# Nanobody edits against enterobactin synthase component D

The target is enterobactin synthase component D from the Telluria group.

Target sequence: MPATIQRSVQKRKAEFFFGRLAAALAIKEYGHAAVEVTIGAMREPVFPPALAGTITHTGTVAAAVVLPAYCCQGLGIDIEQPIAPNSIDSVEQMVLGPSERILLAGLAQLPYPTALALVFSAKESFYKAVARAAGRIFDFSALRLETIDLSAQRLRFVTQEALCADWPIGSRCEIGFSLLASGEVLTAFSW

Starting nanobody, numbered sequentially: QVQLQESGGGLVQPGGSLRLSCAASGDFDKVSAMGWYRQSPGKQRELVATILPFGDEHHVYSVKGRFTISRENAKNAWYLQMNSLKPEDTGVYYCHALQRGGKSSWGQGTQVTVSS

Computed backbone of the complex, before any changes:
């Protein structure tokens, strides 16, 4: 039992670069028969019932995470490149509210395109983890960034609307992140 | 790449309605979010409404005051229904797609004019 979990965690790290192929290999490592990961009704990947998993990719990097289904009610990951310079203004408007703009403007430790990508990615990871439970779409304004802790690699958010019984207005969550050596930001959230 | 084409703009009296359409072609699978922006004379382009691509329906929508943004997955299209239009709603309306990697794609724009 513990050895199986340890192998799957290590295998998960190795599979961040190969989307669906990595997910298939991780499933095989957990001792499941070869199983195709398909596309569900919400455009999410569909994993075997005993597993929870998700896929994310850029044009050059792919990642997947697979966990036992009993570990979480929802799981989301997301990987993004720093926001392109000519897209900064539009992405700011789409993703950030006024207080979040002030918070990011004061964050000297990260280049702004990276900081913006980080918040965008975190909100995407939350959406992926919660959308099925919410049973409806919601946009970036449903979350408000409260704090960024670079040393702990955590972002804290507060919900701005009721999404479902488990996520009433004013709920807090922490979303983990990593800044990859190749320049991308990776975010992960489970609940 | 995603290519975007707007339609549905025009002249309308105050209190009237318009429905803007945006048709997307190309690499639509790379789109992370969709929306509408507006630019009034002498002002910066501003966000009007956003909709995320995920959902379990062929048609999903979000209400933003007098405006409703909606999406039709089968057609790779999204729409802006504008009701109770006011003169201050006059401007050029652009559809927008945010792609993975943080890159924006824009349509050419469609003029909306609200005047008596």
């Amino acid at each position: 039992m513990p050895a199986t979990i340890q192998r799957s965690v290590q295998k998960r790290k190795a599979e961040f670069f190969f989307g669906r192929l990595a997910a298939a290999l991780a499933i095989k490592e957990y001792g499941h028969a070869a199983v195709e990961v398909t596309i569900g009704a919400m455009r999410e990947p569909v994993f075997p019932p005993a597993l929870a998993g998700t896929i994310t990719h850029t044009g050059t990097v792919a990642a997947a995470v697979v966990l036992p289904a009993y570990c979480c009610q929802g799981l989301g990951i997301d990987i993004e490149q720093p926001i392109a310079p000519n897209s900064i203004d539009s992405v700011e408007q789409m993703v950030l509210g006024p207080s979040e703009r002030i918070l990011l403007a004061g964050l000297a430790q990260l280049p702004y395109p990276t900081a913006l990508a980080l918040v965008f990615s975190a909100k995407e990871s939350f959406y992926k983890a919660v959308a099925r439970a919410a049973g409806r779409i919601f946009d970036f304004s449903a979350l408000r960034l409260e704090t960024i802790d670079l040393s702990a690699q955590r972002l804290r958010f507060v919900t701005q609307e009721a999404l479902c019984a488990d996520w009433p207005i004013g709920s807090r969550c922490e979303i983990g992140f990593s800044l990859l050596a190749s320049g991308e930001v990776l975010t992960a959230f489970s609940w | 790449q995603v290519q975007l084409q707007e339609s549905g703009g025009g002249l309308v009296q105050p209190g009237g309605s318009l429905r803007l359409s945006c048709a997307a072609s190309g690499d639509f699978d790379k789109v992370s979010a969709m929306g509408w922006y507006r630019q009034s004379p002498g002002k910066q382009r501003e966000l009007v409404a956003t909709i995320l691509p995920f959902g379990d329906e062929h048609h999903v929508y979000s209400v933003k005051g007098r405006f409703t943004i909606s999406r039709e997955n089968a057609k790779n299209a999204w729409y802006l229904q504008m009701n109770s239009l006011k003169p201050e709603d006059t401007g050029v309306y652009y559809c927008h797609a945010l792609q993975r990697g943080g890159k924006s794609s824009w349509g050419q724009g469609t003029q909306v004019t609200v005047s008596s």

All structures and binding effects here are computed predictions, not experimental findings.

## Round 1: aspartate in place of Phe28

The binder's Phe28, in CDR1, has no steady target contact. Against the starting design, the aspartate variant loses on predicted affinity. Asp28 forms a salt bridge with the target's Arg12, but backbone hydrogen bonds to target Gln93 and Tyr127 disappear, perhaps outweighing it.

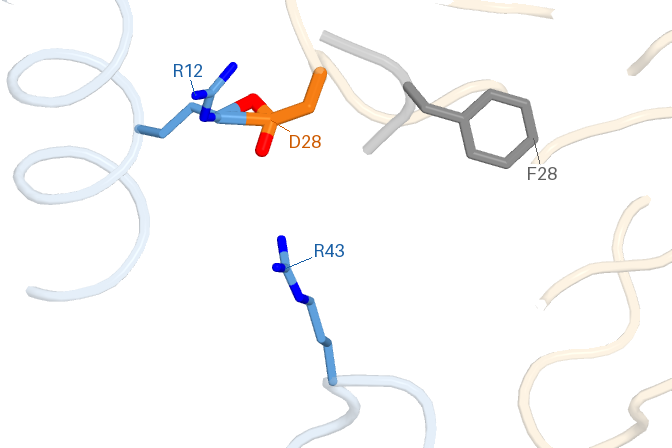
Aspartate (orange) in place of Phe28 (gray, overlaid on the new pose), with target Arg12 and Arg43 (blue). Dashes in these pictures mark polar contacts in a single prediction; some don't hold up in repeat predictions, and the text doesn't count them.

## Round 2: asparagine in place of Leu52, alanine in place of Leu98

Leu52 in CDR2 rests against the target's Tyr127, Asp139 and Phe140, and Leu98 in CDR3 against its Val91, Met94 and Phe120. Versus the best design so far, this variant is probably a far weaker binder. It has no reliable pose. Lost hydrophobic contact may be responsible, but this round cannot separate the edits.

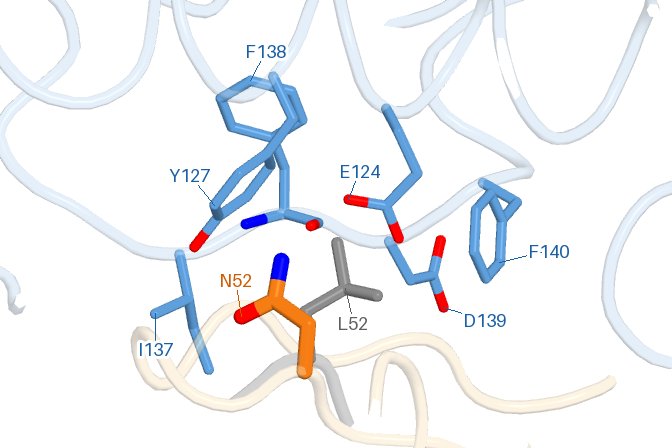
Asparagine in place of Leu52, overlaid on the earlier pose, with target Tyr127, Asp139 and Phe140.

## Round 3: phenylalanine in place of Leu52

Leu52 again starts against the target's Tyr127, Asp139 and Phe140. The phenylalanine variant's predicted affinity is about the same as that of the best design so far, and Leu52 stays. The ring keeps those neighbors and adds target Glu124 and Phe138. Two backbone hydrogen bonds are lost elsewhere and one is gained, possibly offsetting the wider contact.

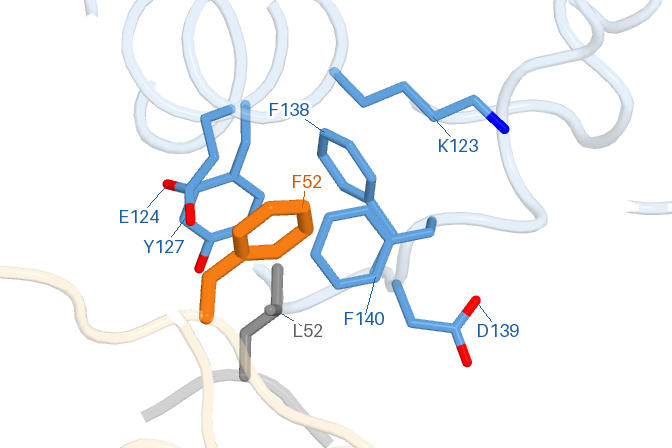
Phenylalanine in place of Leu52, with target Glu124, Tyr127, Phe138 and Phe140.

## Round 4: leucine in place of Arg100

Arg100 in CDR3 lies against the target's His57, hydrogen-bonding to its side chain and backbone. Introducing leucine is expected to lower binding sharply. No dependable pose emerges, plausibly because leucine's side chain cannot make those bonds.

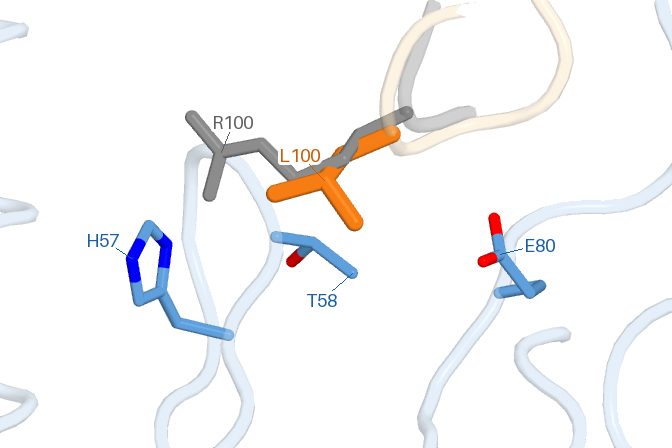
Leucine in place of Arg100, with target His57, Thr58 and Glu80.

## Round 5: methionine in place of Ala33, leucine in place of Phe54

Ala33 in CDR1 touches the target's Met94 and Phe140. Phe54 in CDR2 leans on target Tyr127 and bonds to it through the backbone. Against the best design so far, the variant loses heavily on predicted affinity. Its pose is uncertain, and either crowding at position 33 or loss of the ring could contribute.

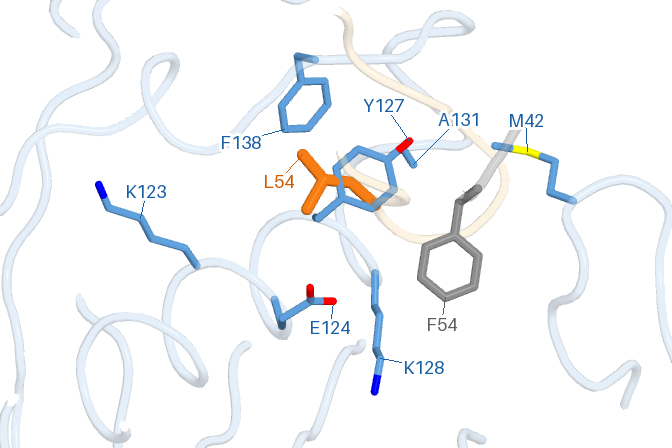
Leucine in place of Phe54, overlaid on the earlier pose, with target Glu124, Tyr127 and Lys128.

## Round 6: asparagine in place of Leu98, aspartate in place of Gly101

Leu98 contacts the target's Val91, Met94 and Phe120, while the backbone of Gly101, also in CDR3, hydrogen-bonds to target Glu80. This variant is probably a weaker binder than the best design so far. It cannot be placed confidently. A polar amide among hydrophobic residues and an acid beside Glu80 are both plausible causes.

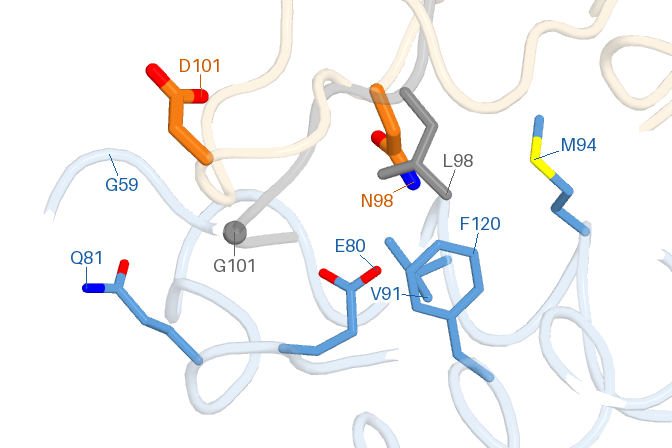
Asparagine in place of Leu98 and aspartate in place of Gly101, overlaid on the earlier pose, with target Glu80, Met94 and Phe120.

## Round 7: tyrosine in place of Phe54

Phe54 contacts and hydrogen-bonds to the target's Tyr127. The tyrosine variant's computed affinity roughly matches that of the best design so far, and Phe54 stays. Tyr54 rests on target Lys128 instead, apparently an even trade.

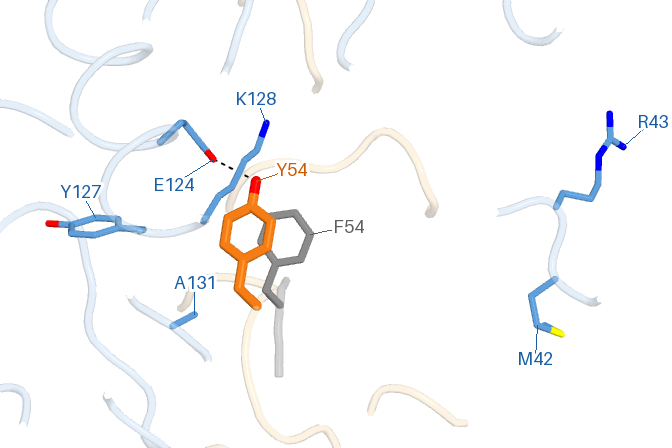
Tyrosine in place of Phe54, with target Tyr127 and Lys128.

## Round 8: arginine in place of Gly101

Gly101 makes a backbone hydrogen bond to the target's Glu80. Introducing arginine is predicted to lower binding greatly. No reliable pose results, despite a charge that complements Glu80. With aspartate also part of a losing variant, the loop may need glycine's small size or flexibility.

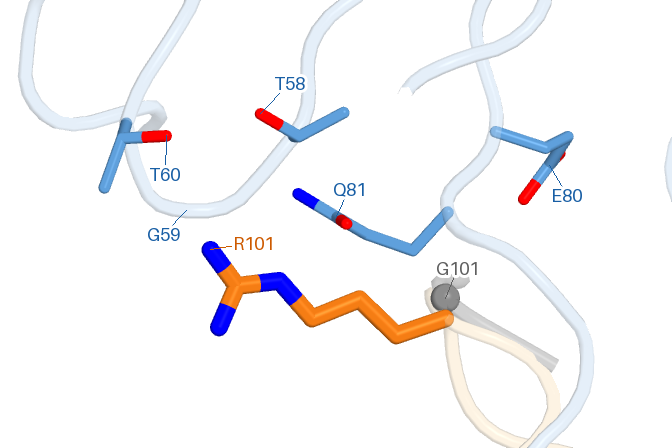
Arginine in place of Gly101, with target Thr58, Glu80 and Gln81.

## Round 9: lysine in place of Ser32

Ser32 in CDR1 touches the target's Phe120. Against the best design so far, the lysine variant wins on predicted affinity and is carried forward. Lys32 forms salt bridges with target Asp78 and Glu80 and lies along Phe120 and Glu124. Reaching this acidic cluster likely outweighs repulsion from the target's nearby Lys128.

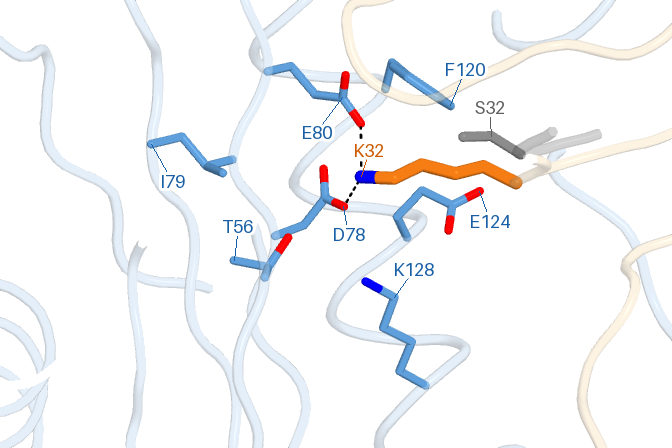
Lysine in place of Ser32, with target Asp78, Glu80, Phe120, Glu124 and Lys128.

## Round 10: threonine in place of Ile51, alanine in place of Asp56

In CDR2, Ile51 sits against the target's Ile137, and Asp56 grazes its Ala131 and Ala134. Versus the best design so far, now carrying Lys32, this variant is probably the weaker binder. Thr51 only brushes Ile137, Ala56 has no steady contact, and the binder's Lys32 and Leu52 lose some packing. Reduced hydrophobic contact may matter, though neither edit is tested alone.

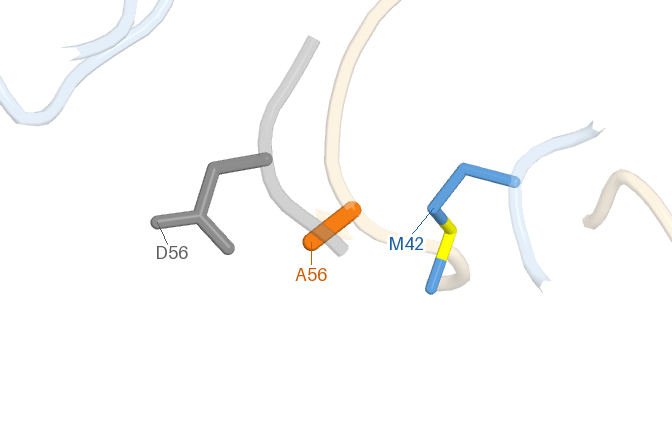
Alanine in place of Asp56, with the old binder overlaid on the new pose and target Met42.

## Round 11: glutamate in place of His59

His59 in CDR2 lies along the target's Gly135, Arg136 and Ile137, hydrogen-bonding to the Gly135 backbone. Predicted affinity with glutamate is about level with that of the best design so far, and His59 stays. Glu59 makes no lasting contact, but the binder's Phe54 shifts onto Gly135 and Ile137, perhaps compensating.

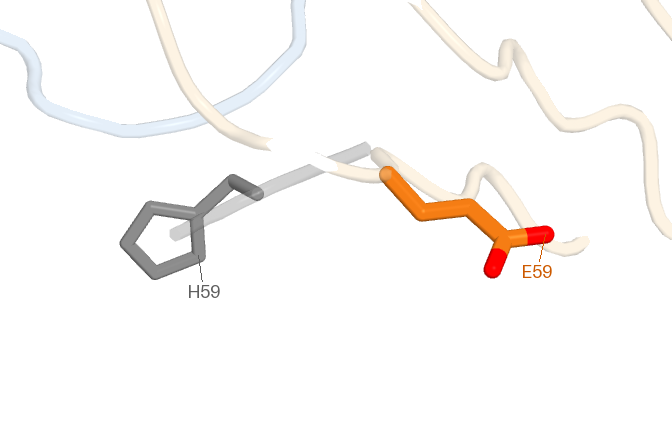
Glutamate in place of His59, with the old binder overlaid on the new pose and no target residue close enough to draw.

## Round 12: methionine in place of Lys32

Lys32 forms salt bridges with the target's Asp78 and Glu80. Introducing methionine is expected to lower binding steeply. The pose becomes uncertain. Methionine is similarly long but uncharged, suggesting that lysine's advantage comes from its charge.

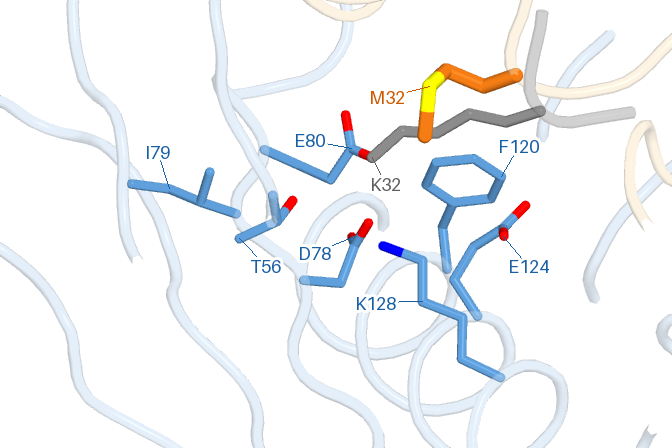
Methionine in place of Lys32, with target Asp78, Glu80 and Glu124.

## Round 13: leucine in place of Gly55

Gly55 in CDR2 just grazes the target's Ala131. Against the best design so far, the leucine variant wins on predicted affinity and is kept. Leu55 rests on target Arg132, while the binder's Phe54 moves from target Tyr127 to Gly135 and Arg136. Either the added contact or the rearrangement could explain the gain.

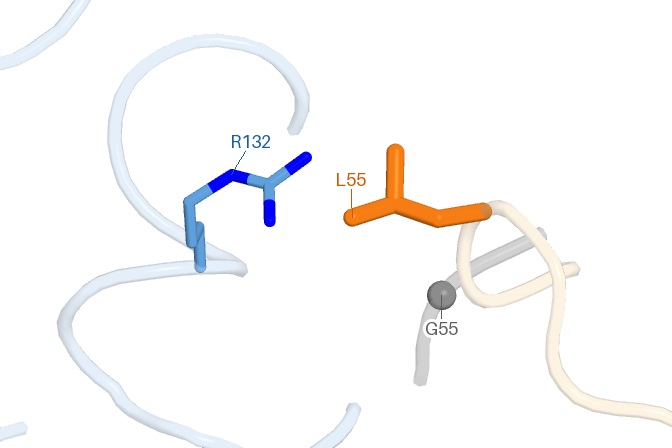
Leucine in place of Gly55, with the old binder overlaid on the new pose and target Arg132.

## Round 14: leucine in place of Ala33

Ala33 now touches the target's Phe140. Versus the best design so far, which carries Lys32 and Leu55, the leucine variant is probably a much weaker binder. It has no dependable pose. Together with the methionine variant, this suggests little room at position 33.

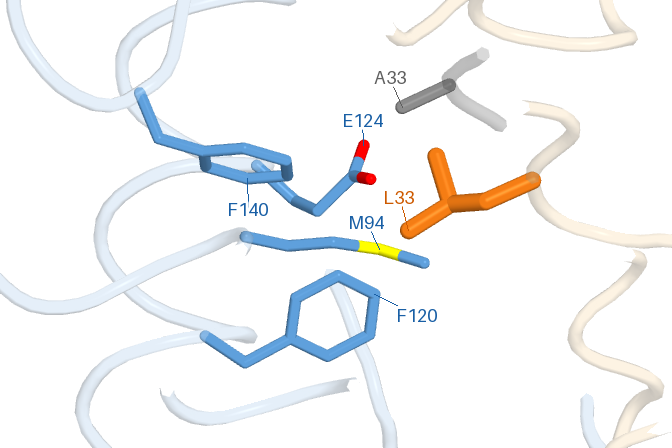
Leucine in place of Ala33, with target Met94, Phe120 and Phe140.

## Round 15: glycine in place of Leu55, alanine in place of Leu98

Leu55 contacts the target's Arg132, and Leu98 its Met94 and Phe120. The variant's predicted affinity is higher than that of the best design so far, and both edits are kept. Gly55 has no steady contact, and Ala98 only skims target Val91, Met94 and Phe120. The binder's Ala33, Thr50 and Phe54 regain contact with target Met94, Phe140 and Tyr127, respectively.

Only Ala98 separates this variant from the round 9 design, so it appears beneficial alongside Lys32, perhaps by letting neighbors settle closer. That points to Asn52 as the likelier culprit in round 2, although that variant lacked Lys32.

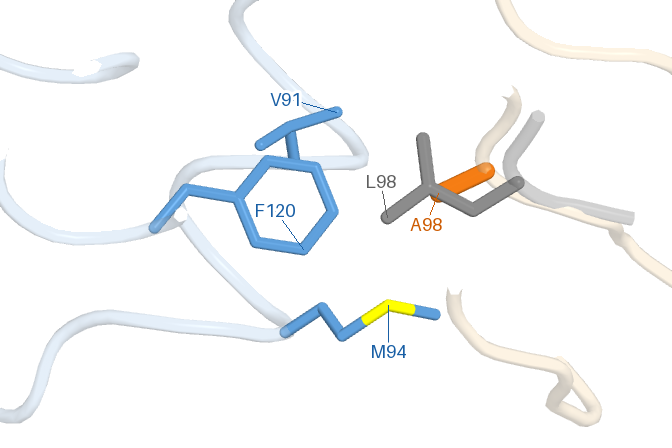
Alanine in place of Leu98, with target Val91, Met94 and Phe120.

## The final design

The best design overall has lysine in place of Ser32 and alanine in place of Leu98. It has a confidently modelled interface and is predicted to bind far better than the start.

Final sequence: QVQLQESGGGLVQPGGSLRLSCAASGDFDKVKAMGWYRQSPGKQRELVATILPFGDEHHVYSVKGRFTISRENAKNAWYLQMNSLKPEDTGVYYCHAAQRGGKSSWGQGTQVTVSS

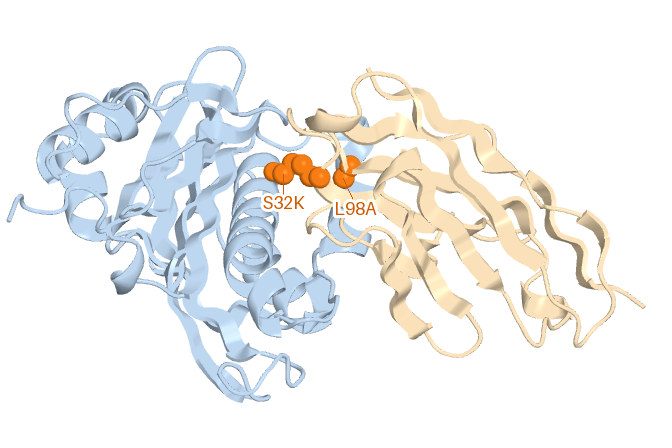
The final complex, with the target pale blue, the binder pale orange and the changed side chains as orange spheres.

## What the target wants from a binder

The predictions favor a long, positively charged side chain at binder position 32, facing the target's Asp78 and Glu80. Beside the target's hydrophobic Met94, Phe120 and Phe140, they favor alanine at 33 and, with Lys32 present, at 98. In CDR2 they favor leucine or phenylalanine at 52, an aromatic ring at 54 and probably isoleucine at 51. Gly101 and Arg100 are best retained, although Arg100 is not among the final contacts.

The binder's Tyr37, Arg45, Leu47 and Trp106 hold the target's Ser90 and Gln93, and its Lys64 pairs with target Asp139, but these framework positions are untested. The predictions discourage bulk at 33, charged side chains at 101, leucine at 100, an uncharged residue at 32, aspartate at 28 and, less certainly, asparagine at 52.